# Substitutions in a minibinder against an Rrf2 family regulator

The target was an Rrf2 family transcriptional regulator from the Microgenomates group.

Target sequence: MFTLSKQTDYALIIISQLREASDDFIPLSRLVDNTNLPQRFLARIAATLVTHRILISREGRVGGYKLSQTVDTISLFDFLKIFESRLDFLQCEKRGYKCKFEKVCKHRHGVQEKLNAVVMKQLKATKLIDLF

Starting binder: SEAERQIEEITAYALRLMNMVVVLAATILKRYGGSPKDRRKFGELVRNLSIELIEVALEEIGKVLEADAKANQ

The predicted pose of the binder on its target:
């Protein structure tokens, strides 16, 4: 059965909190207080989201995290791919990397590729921020 | 028969993808979607994706049946 990772779950919580705060930088301690989630884990997830341009960070007394100005360009697919390795199969056609799957993948018919493309197209067409 | 096996594979794979979409939508909605608008947006995603998956699967099944008919003439 498919389930989301804890990392994805925590990332959604962080984004939801920052969405409610709108234009304010929110310190990590505030996110911890509001969610009662492990600070070290939240810090690592927030840093990863900054790397992927979903959040921006600012240091200092009035610093913290805020939704990136470019967050509107981030698709649901781009977001899920950050923490969900189980979506890698949707990109199997990008051969050229060593994969733990069989060397001869199931692309001989093209049917699985066609079905995968339907899922990927919809996930890429869905903006992450529209879900909030 | 080969045609039957191909149809079963297409159907099983399409169903796995639809199950993944449903689970994804339900989990995301559980975390932050409580409003009717959020539920409607997820519903539209699931519906549109399911319709496209079914359409592609049926088209491919049709091709398998046509090829089988030619091979048995």
């Amino acid at each position: 059965m498919f389930t989301l990772s804890k990392q994805t779950d925590y990332a959604l919580i962080i984004i939801s909190q920052l969405r409610e705060a709108s234009d304010d930088f929110i310190p990590l301690s505030r996110l911890v207080d509001n969610t009662n989630l492990p600070q070290r884990f939240l810090a690592r997830i927030a840093a990863t989201l900054v790397t992927h341009r979903i959040l921006i960070s600012r240091e200092g007394r009035v610093g913290g995290y805020k939704l990136s100005q470019t967050v509107d360009t981030i698709s649901l697919f781009d977001f899920l791919k950050i923490f969900e390795s189980r979506l890698d199969f949707l990109q199997c056609e990008k051969r050229g990397y060593k994969c733990k799957f069989e060397k001869v993948c199931k692309h001989r018919h093209g049917v699985q590729e066609k079905l995968n493309a339907v899922v990927m197209k919809q996930l890429k067409a869905t903006k992450l921020i529209d879900l909030f | 028969s080969e045609a039957e096996r191909q149809i079963e594979e297409i159907t099983a794979y399409a169903l796995r993808l639809m199950n993944m979409v449903v689970v994804l939508a339900a989990t995301i909605l559980k975390r932050y979607g409580g409003s009717p608008k959020d539920r409607r947006k997820f519903g539209e995603l699931v519906r549109n994706l399911s319709i496209e998956l079914i359409e592609v699967a049926l088209e491919e099944i049709g091709k398998v049946l046509e090829a089988d008919a030619k091979a048995n003439q």

Every structure and binding effect described here was computed, not measured.

## 1. L17W and L24M

L17W with L24M was predicted to be a major setback against the starting design. In binder helix 1, Leu17 had rested against target Phe89, Leu115 and Val119, and Leu24 against target Phe2, Leu4 and Leu80. The mutant could not be placed reliably on the target. Tryptophan may have been too bulky, but either substitution could have been responsible, and both were dropped.

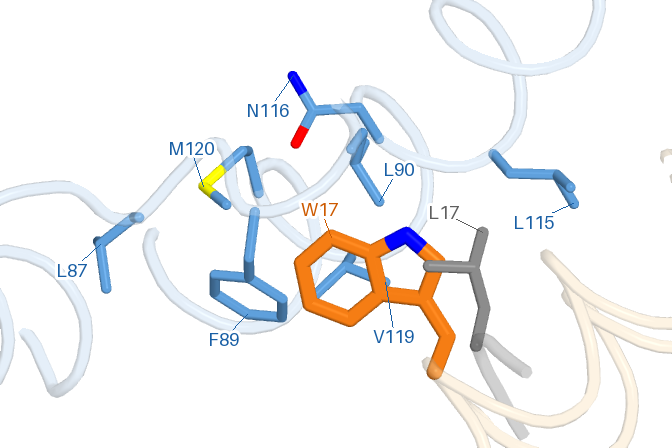
L17W near target Phe89, Leu115 and Val119, with the old side chain gray, the new one orange and target residues blue. These views use one predicted model apiece and draw its polar contacts as dashes; the text counts only contacts that most of the models share.

## 2. L24K and V56L

Basically, L24K with V56L pushed predicted binding sharply downward, and the pair was discarded. No trustworthy bound arrangement emerged. Lysine probably brought an unpaired charge among target Phe2, Leu4 and Leu80. However, enlarging Val56 in binder helix 2, beside target Lys114, Leu115 and Val118, may also have contributed.

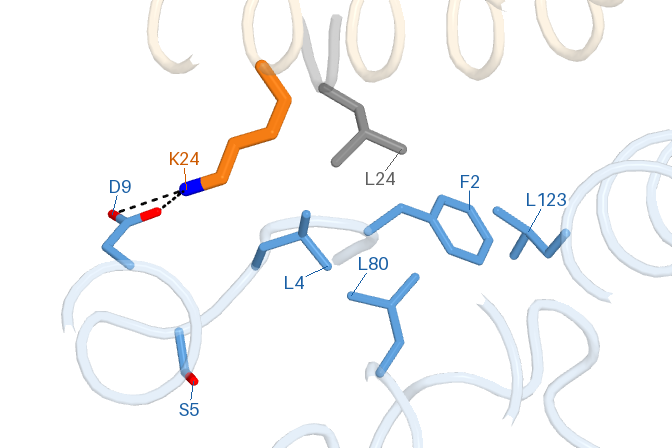
L24K near target Phe2, Leu4 and Leu80.

## 3. L49F

L49F seemed not to matter for predicted binding and was not kept. In binder helix 2, Leu49 had touched target Val118, Val119 and Gln122. Phenylalanine gave up target Val118 and reached Leu123, apparently an even trade of hydrophobic contacts.

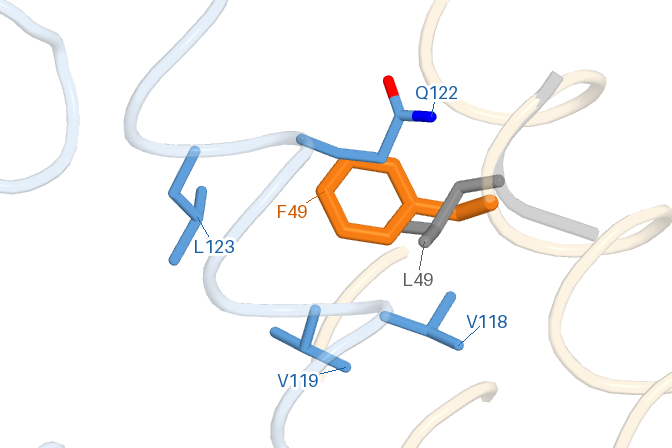
L49F beside target Val118, Val119, Gln122 and Leu123.

## 4. L45M and E60H

Benchmarked against the working design, the L45M/E60H mutant ranked about equally for predicted binding and was set aside. In binder helix 2, Met45 settled against target Gln122, which leucine had only grazed. Binder His60 still touched target Val111 but lacked glutamate's salt bridge to target Lys114. The effects may have cancelled, or both may have been small.

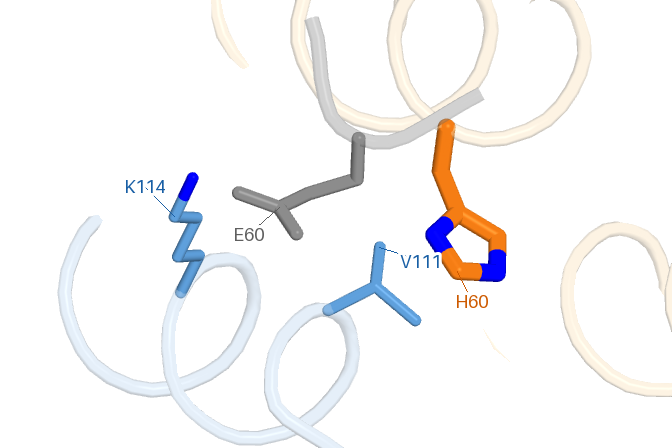
E60H beside target Val111 and Lys114.

## 5. T27M

The T27M mutant's computed affinity stayed level with the working design's, so threonine remained. Both side chains reached from binder helix 1 to target Leu4. Although binder Val23 picked up target Thr3, the longer methionine itself found no new partner.

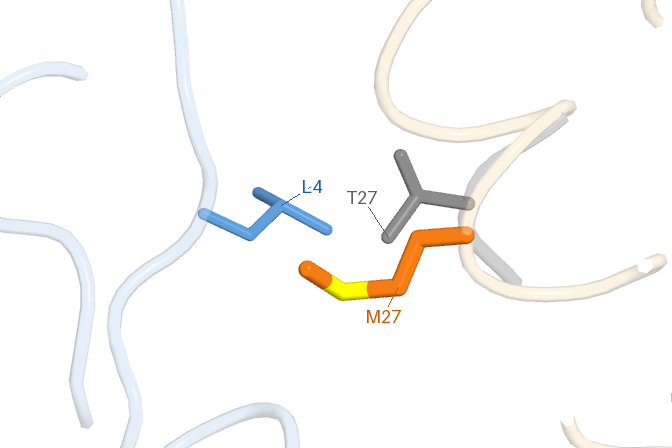
T27M beside target Leu4.

## 6. L17N

Following L17N, predicted binding was greatly reduced, and leucine was retained. The mutant had no dependable placement on the target. Asparagine is close to leucine in size, but its amide needs hydrogen bonds that the side chains of target Phe89, Leu115 and Val119 cannot supply. This lone substitution suggested that binder position 17 needed hydrophobic character.

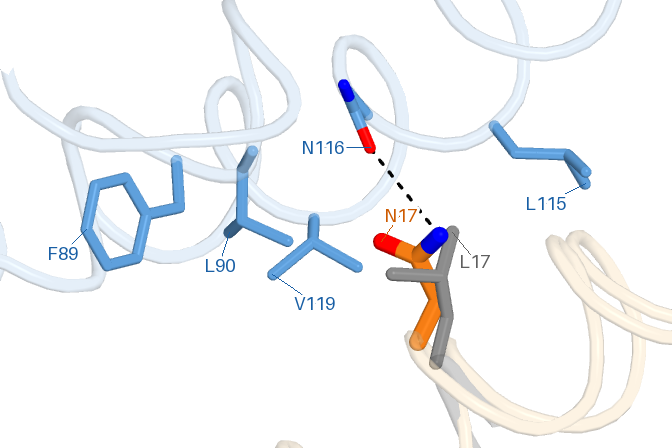
L17N near target Phe89, Leu115 and Val119.

## 7. T27F and L49M

T27F with L49M was likely a wash, according to the predictions, and neither was adopted. Binder Phe27 reached beyond target Leu4 to Thr8, Asp9 and Leu12. Binder Met49 kept target Val119 and Gln122 but lost Val118, while binder Leu45 gained target Thr126. Broader contact did not translate into a better design.

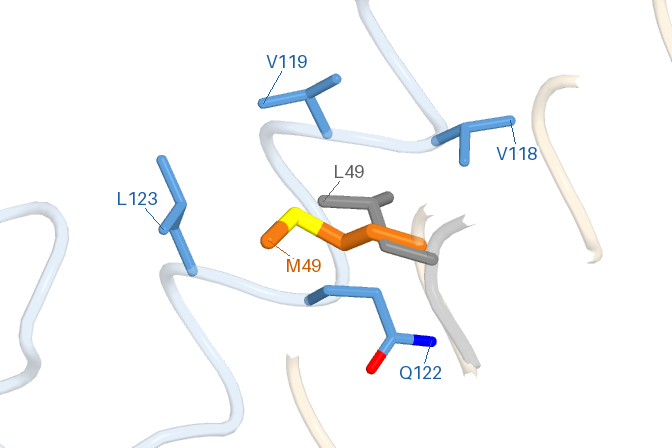
L49M beside target Val118, Val119 and Gln122.

## 8. L24I

L24I pushed modelled binding upward, and this mutant became the working design. Binder Ile24 kept target Phe2 and Leu80 but released Leu4. Elsewhere, binder Glu9 met target Arg108, and binder Val56 lost target Lys114.

Isoleucine has the same size and oily character as leucine but branches closer to the backbone. That shape may have suited this hydrophobic patch better, though the contacts alone did not explain the gain.

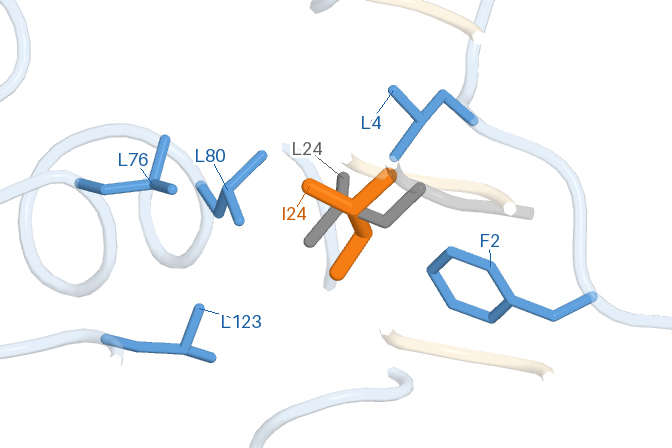
L24I among target Phe2, Leu4, Leu76 and Leu80.

## 9. R5E and L49Q

R5E with L49Q appeared to make no difference to computed binding, and both were left behind. In binder helix 1, Arg5 had sat near the similarly charged target Arg108. Glutamate removed that repulsion but formed no lasting contact. Binder Gln49 lost target Val118, kept Gln122 and hydrogen-bonded to the Val119 backbone. Binder Arg31 and Val56 also gained contact with target Asp9 and Lys114, respectively, without evident benefit.

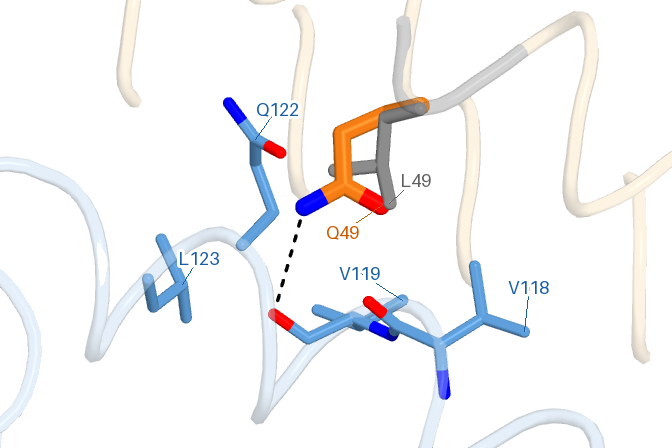
L49Q beside target Val118, Val119 and Gln122.

## 10. D38A and L49T

Compared with the working design, the D38A/L49T mutant ranked higher for predicted binding, and both substitutions joined L24I. In binder helix 2, Asp38 had only brushed target Leu131 and Phe132, whereas alanine nestled against Leu131. Binder Thr49 held target Val119 and Gln122 but lost Val118.

Binder Lys37 and Glu52 gained salt bridges to target Asp130 and Lys121, respectively, and binder Leu45 reached target Leu123. Binder Glu9, Ile28 and Lys41 lost contacts. Removing a charge beside hydrophobic residues plausibly helped, but neither substitution was tested alone.

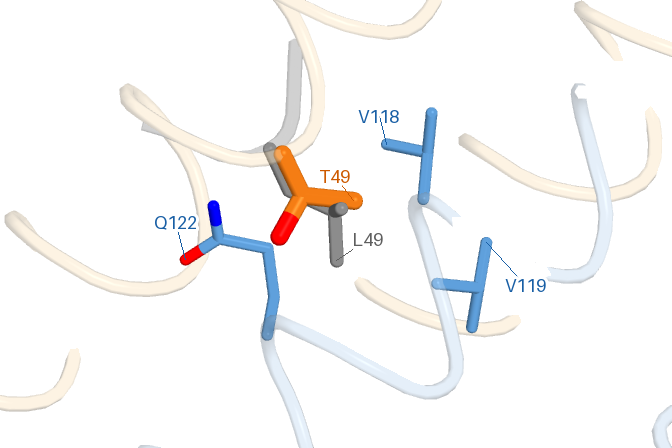
L49T beside target Val118, Val119 and Gln122.

## 11. L17D and A38G

The L17D/A38G mutant's expected affinity sank below the working design's, and it was rejected. Binder Asp17 retained target Val119 but lost Phe89 and Leu115. One helical turn away, binder Tyr13 lost target Leu115 and Asn116, hydrogen bond included. Binder Gly38 scarcely reached target Leu131.

A carboxylate in a hydrophobic patch was probably costly, in keeping with L17N. Glycine also removed a methyl group and tends to destabilize helices, so the causes could not be separated.

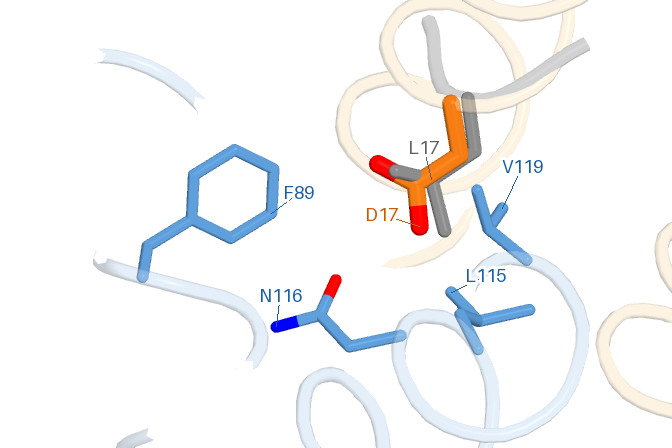
L17D near target Phe89, Leu115, Asn116 and Val119.

## 12. Q6M and V23T

After Q6M and V23T, modelled binding was essentially unaltered, and neither was carried forward. In binder helix 1, position 6 made no persistent target contact with either side chain. Binder Thr23, shaped much like valine, preserved the contact with target Phe2. Binder Tyr32 lost target Phe132 at no apparent cost.

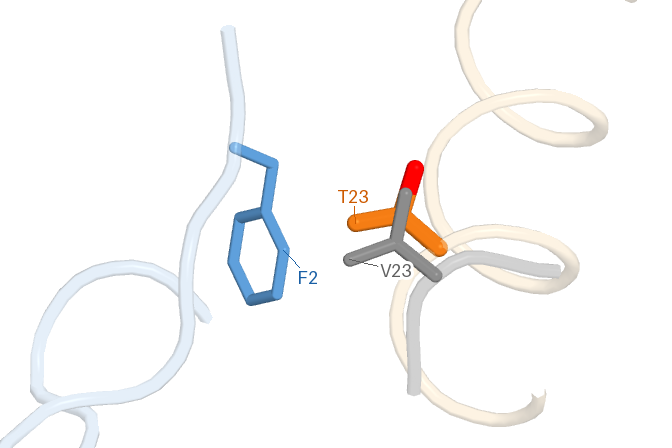
V23T beside target Phe2.

## 13. K37L and E52L

K37L with E52L was predicted to be a wash and was passed over. Binder Leu37 still touched target Asp130, without the salt bridge. Binder Leu52 lay against target Val118 and Gln122, giving up the salt bridge to Lys121 and the hydrogen bond to Gln122. Exposed salt bridges often contribute little because water competes for the charges, which may explain this tolerance.

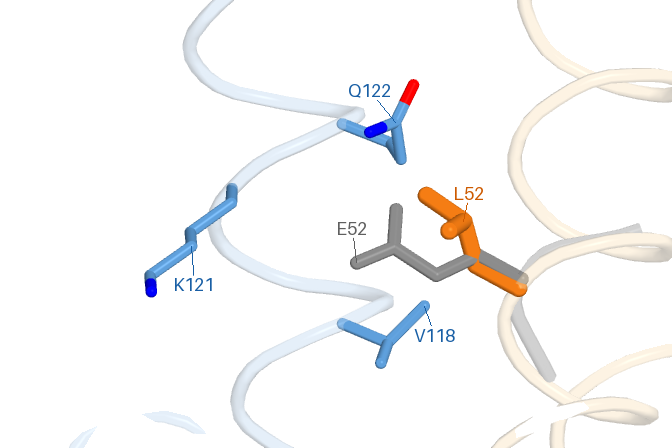
E52L beside target Val118, Lys121 and Gln122.

## 14. V22A

V22A moved predicted binding basically nowhere, so valine stayed. Neither side chain at this position in binder helix 1 engaged the target consistently, so there was presumably little to lose.

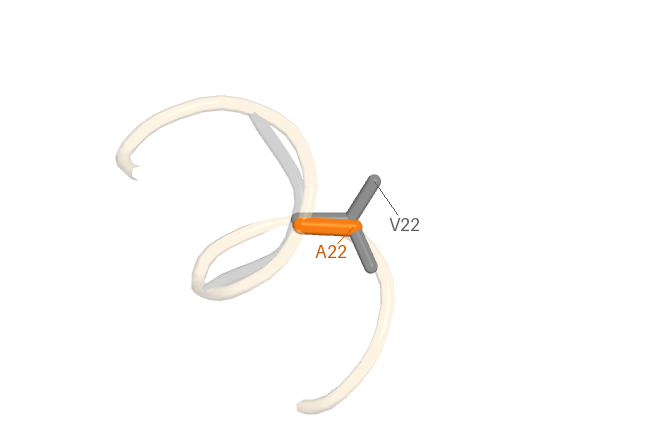
V22A, with no target residue close enough to be drawn.

## 15. A57S

A57S seemed immaterial to modelled binding and was not taken up. Alanine and serine alike only skimmed target Leu115 from binder helix 2, and the added hydroxyl found no partner on the target.

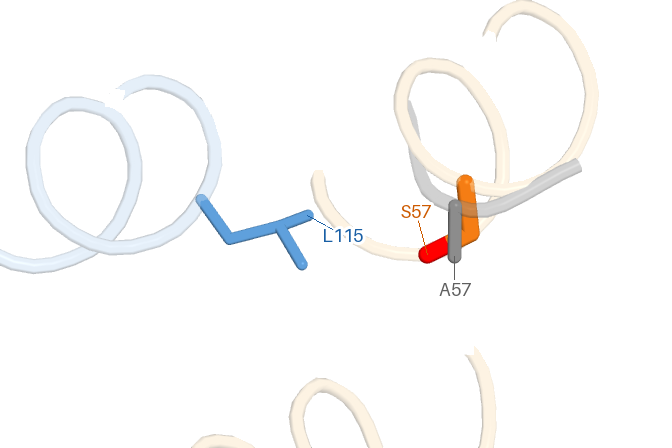
A57S near target Leu115.

## 16. I24M and L53G

Set against the working design, the I24M/L53G mutant ranked lower for predicted binding and was dropped. Binder Met24 preserved the contacts with target Phe2 and Leu80. In binder helix 2, Leu53 had covered target Leu115, Val118 and Val119, and glycine left only glancing contact. That lost packing was the more visible explanation, although methionine at position 24 was never tested alone.

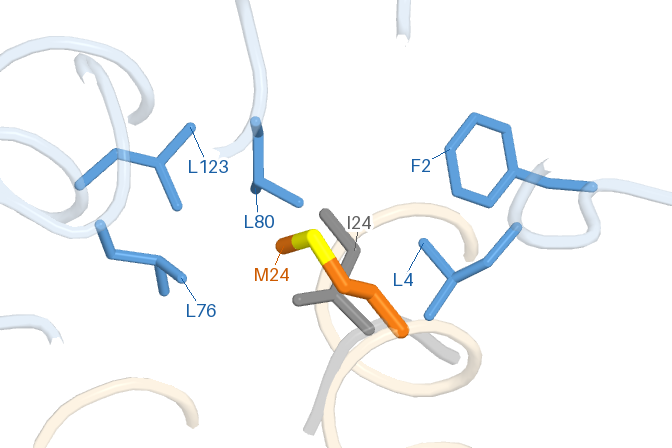
I24M among target Phe2, Leu76 and Leu80.

## 17. Y32S and F42A

The Y32S/F42A mutant's predicted affinity rose above the working design's, and both substitutions were kept. In binder helix 1, Tyr32 had hydrogen-bonded to target Asp9 and touched Leu12, Ile13, Ser16 and Phe132. Serine kept target Phe132 and hydrogen-bonded to the Leu131 backbone instead. In binder helix 2, Ala42 barely reached target Leu131, where phenylalanine had packed.

Meanwhile, binder Ile24, Ile28 and Arg31 gained target Leu76, Leu131 and Leu12, respectively, while binder Leu45 lost target Leu123. Removing aromatic bulk may have let neighboring side chains settle closer, but the credit belonged to the pair.

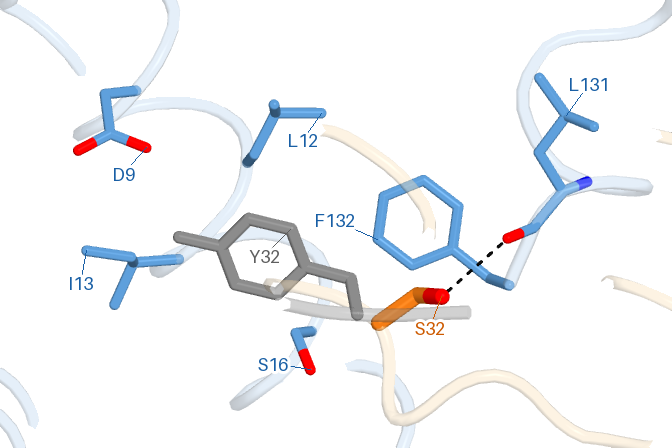
Y32S near target Asp9, Leu12, Leu131 and Phe132.

## The final design and what the target wanted

The best design carried L24I, Y32S, D38A, F42A and L49T. It ranked far above the start for predicted binding, and its interface was modelled with confidence.

Final binder: SEAERQIEEITAYALRLMNMVVVIAATILKRSGGSPKARRKAGELVRNTSIELIEVALEEIGKVLEADAKANQ

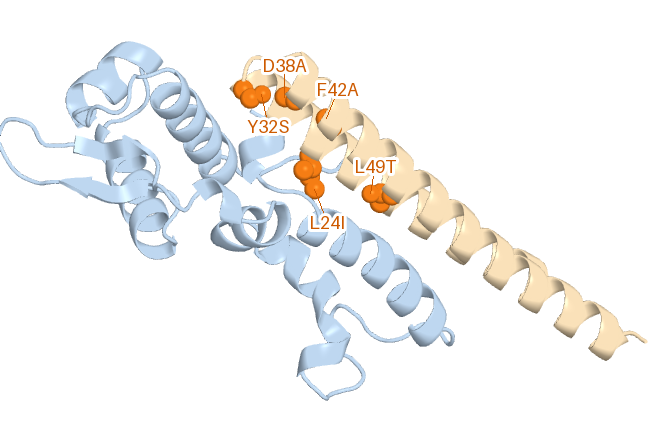
The final complex, with the target pale blue, the binder pale orange and side chains that differ from the start as orange spheres.

The predictions favored medium-sized aliphatic side chains at the heart of the interface: binder Leu17 against target Phe89, Leu115 and Val119, binder Ile24 against target Phe2, Leu76 and Leu80, and binder Leu53 against target Leu115, Val118 and Val119. Around them, binder Met20 touched target Phe2, Leu87 and Phe89, binder Tyr13 hydrogen-bonded to target Asn116, and binder Arg31 formed a salt bridge with target Asp9, though these positions were never varied.

Near target Leu131 and Phe132, the predictions favored small, uncharged residues at binder positions 32, 38 and 42, on evidence from paired substitutions. Binder positions 27 and 49 tolerated varied side chains, and the salt bridges from positions 37, 52 and 60 appeared replaceable.

The clearest thing to avoid was a polar residue at binder position 17. Paired mutants also argued, less directly, against tryptophan there, lysine at position 24 and glycine at position 53.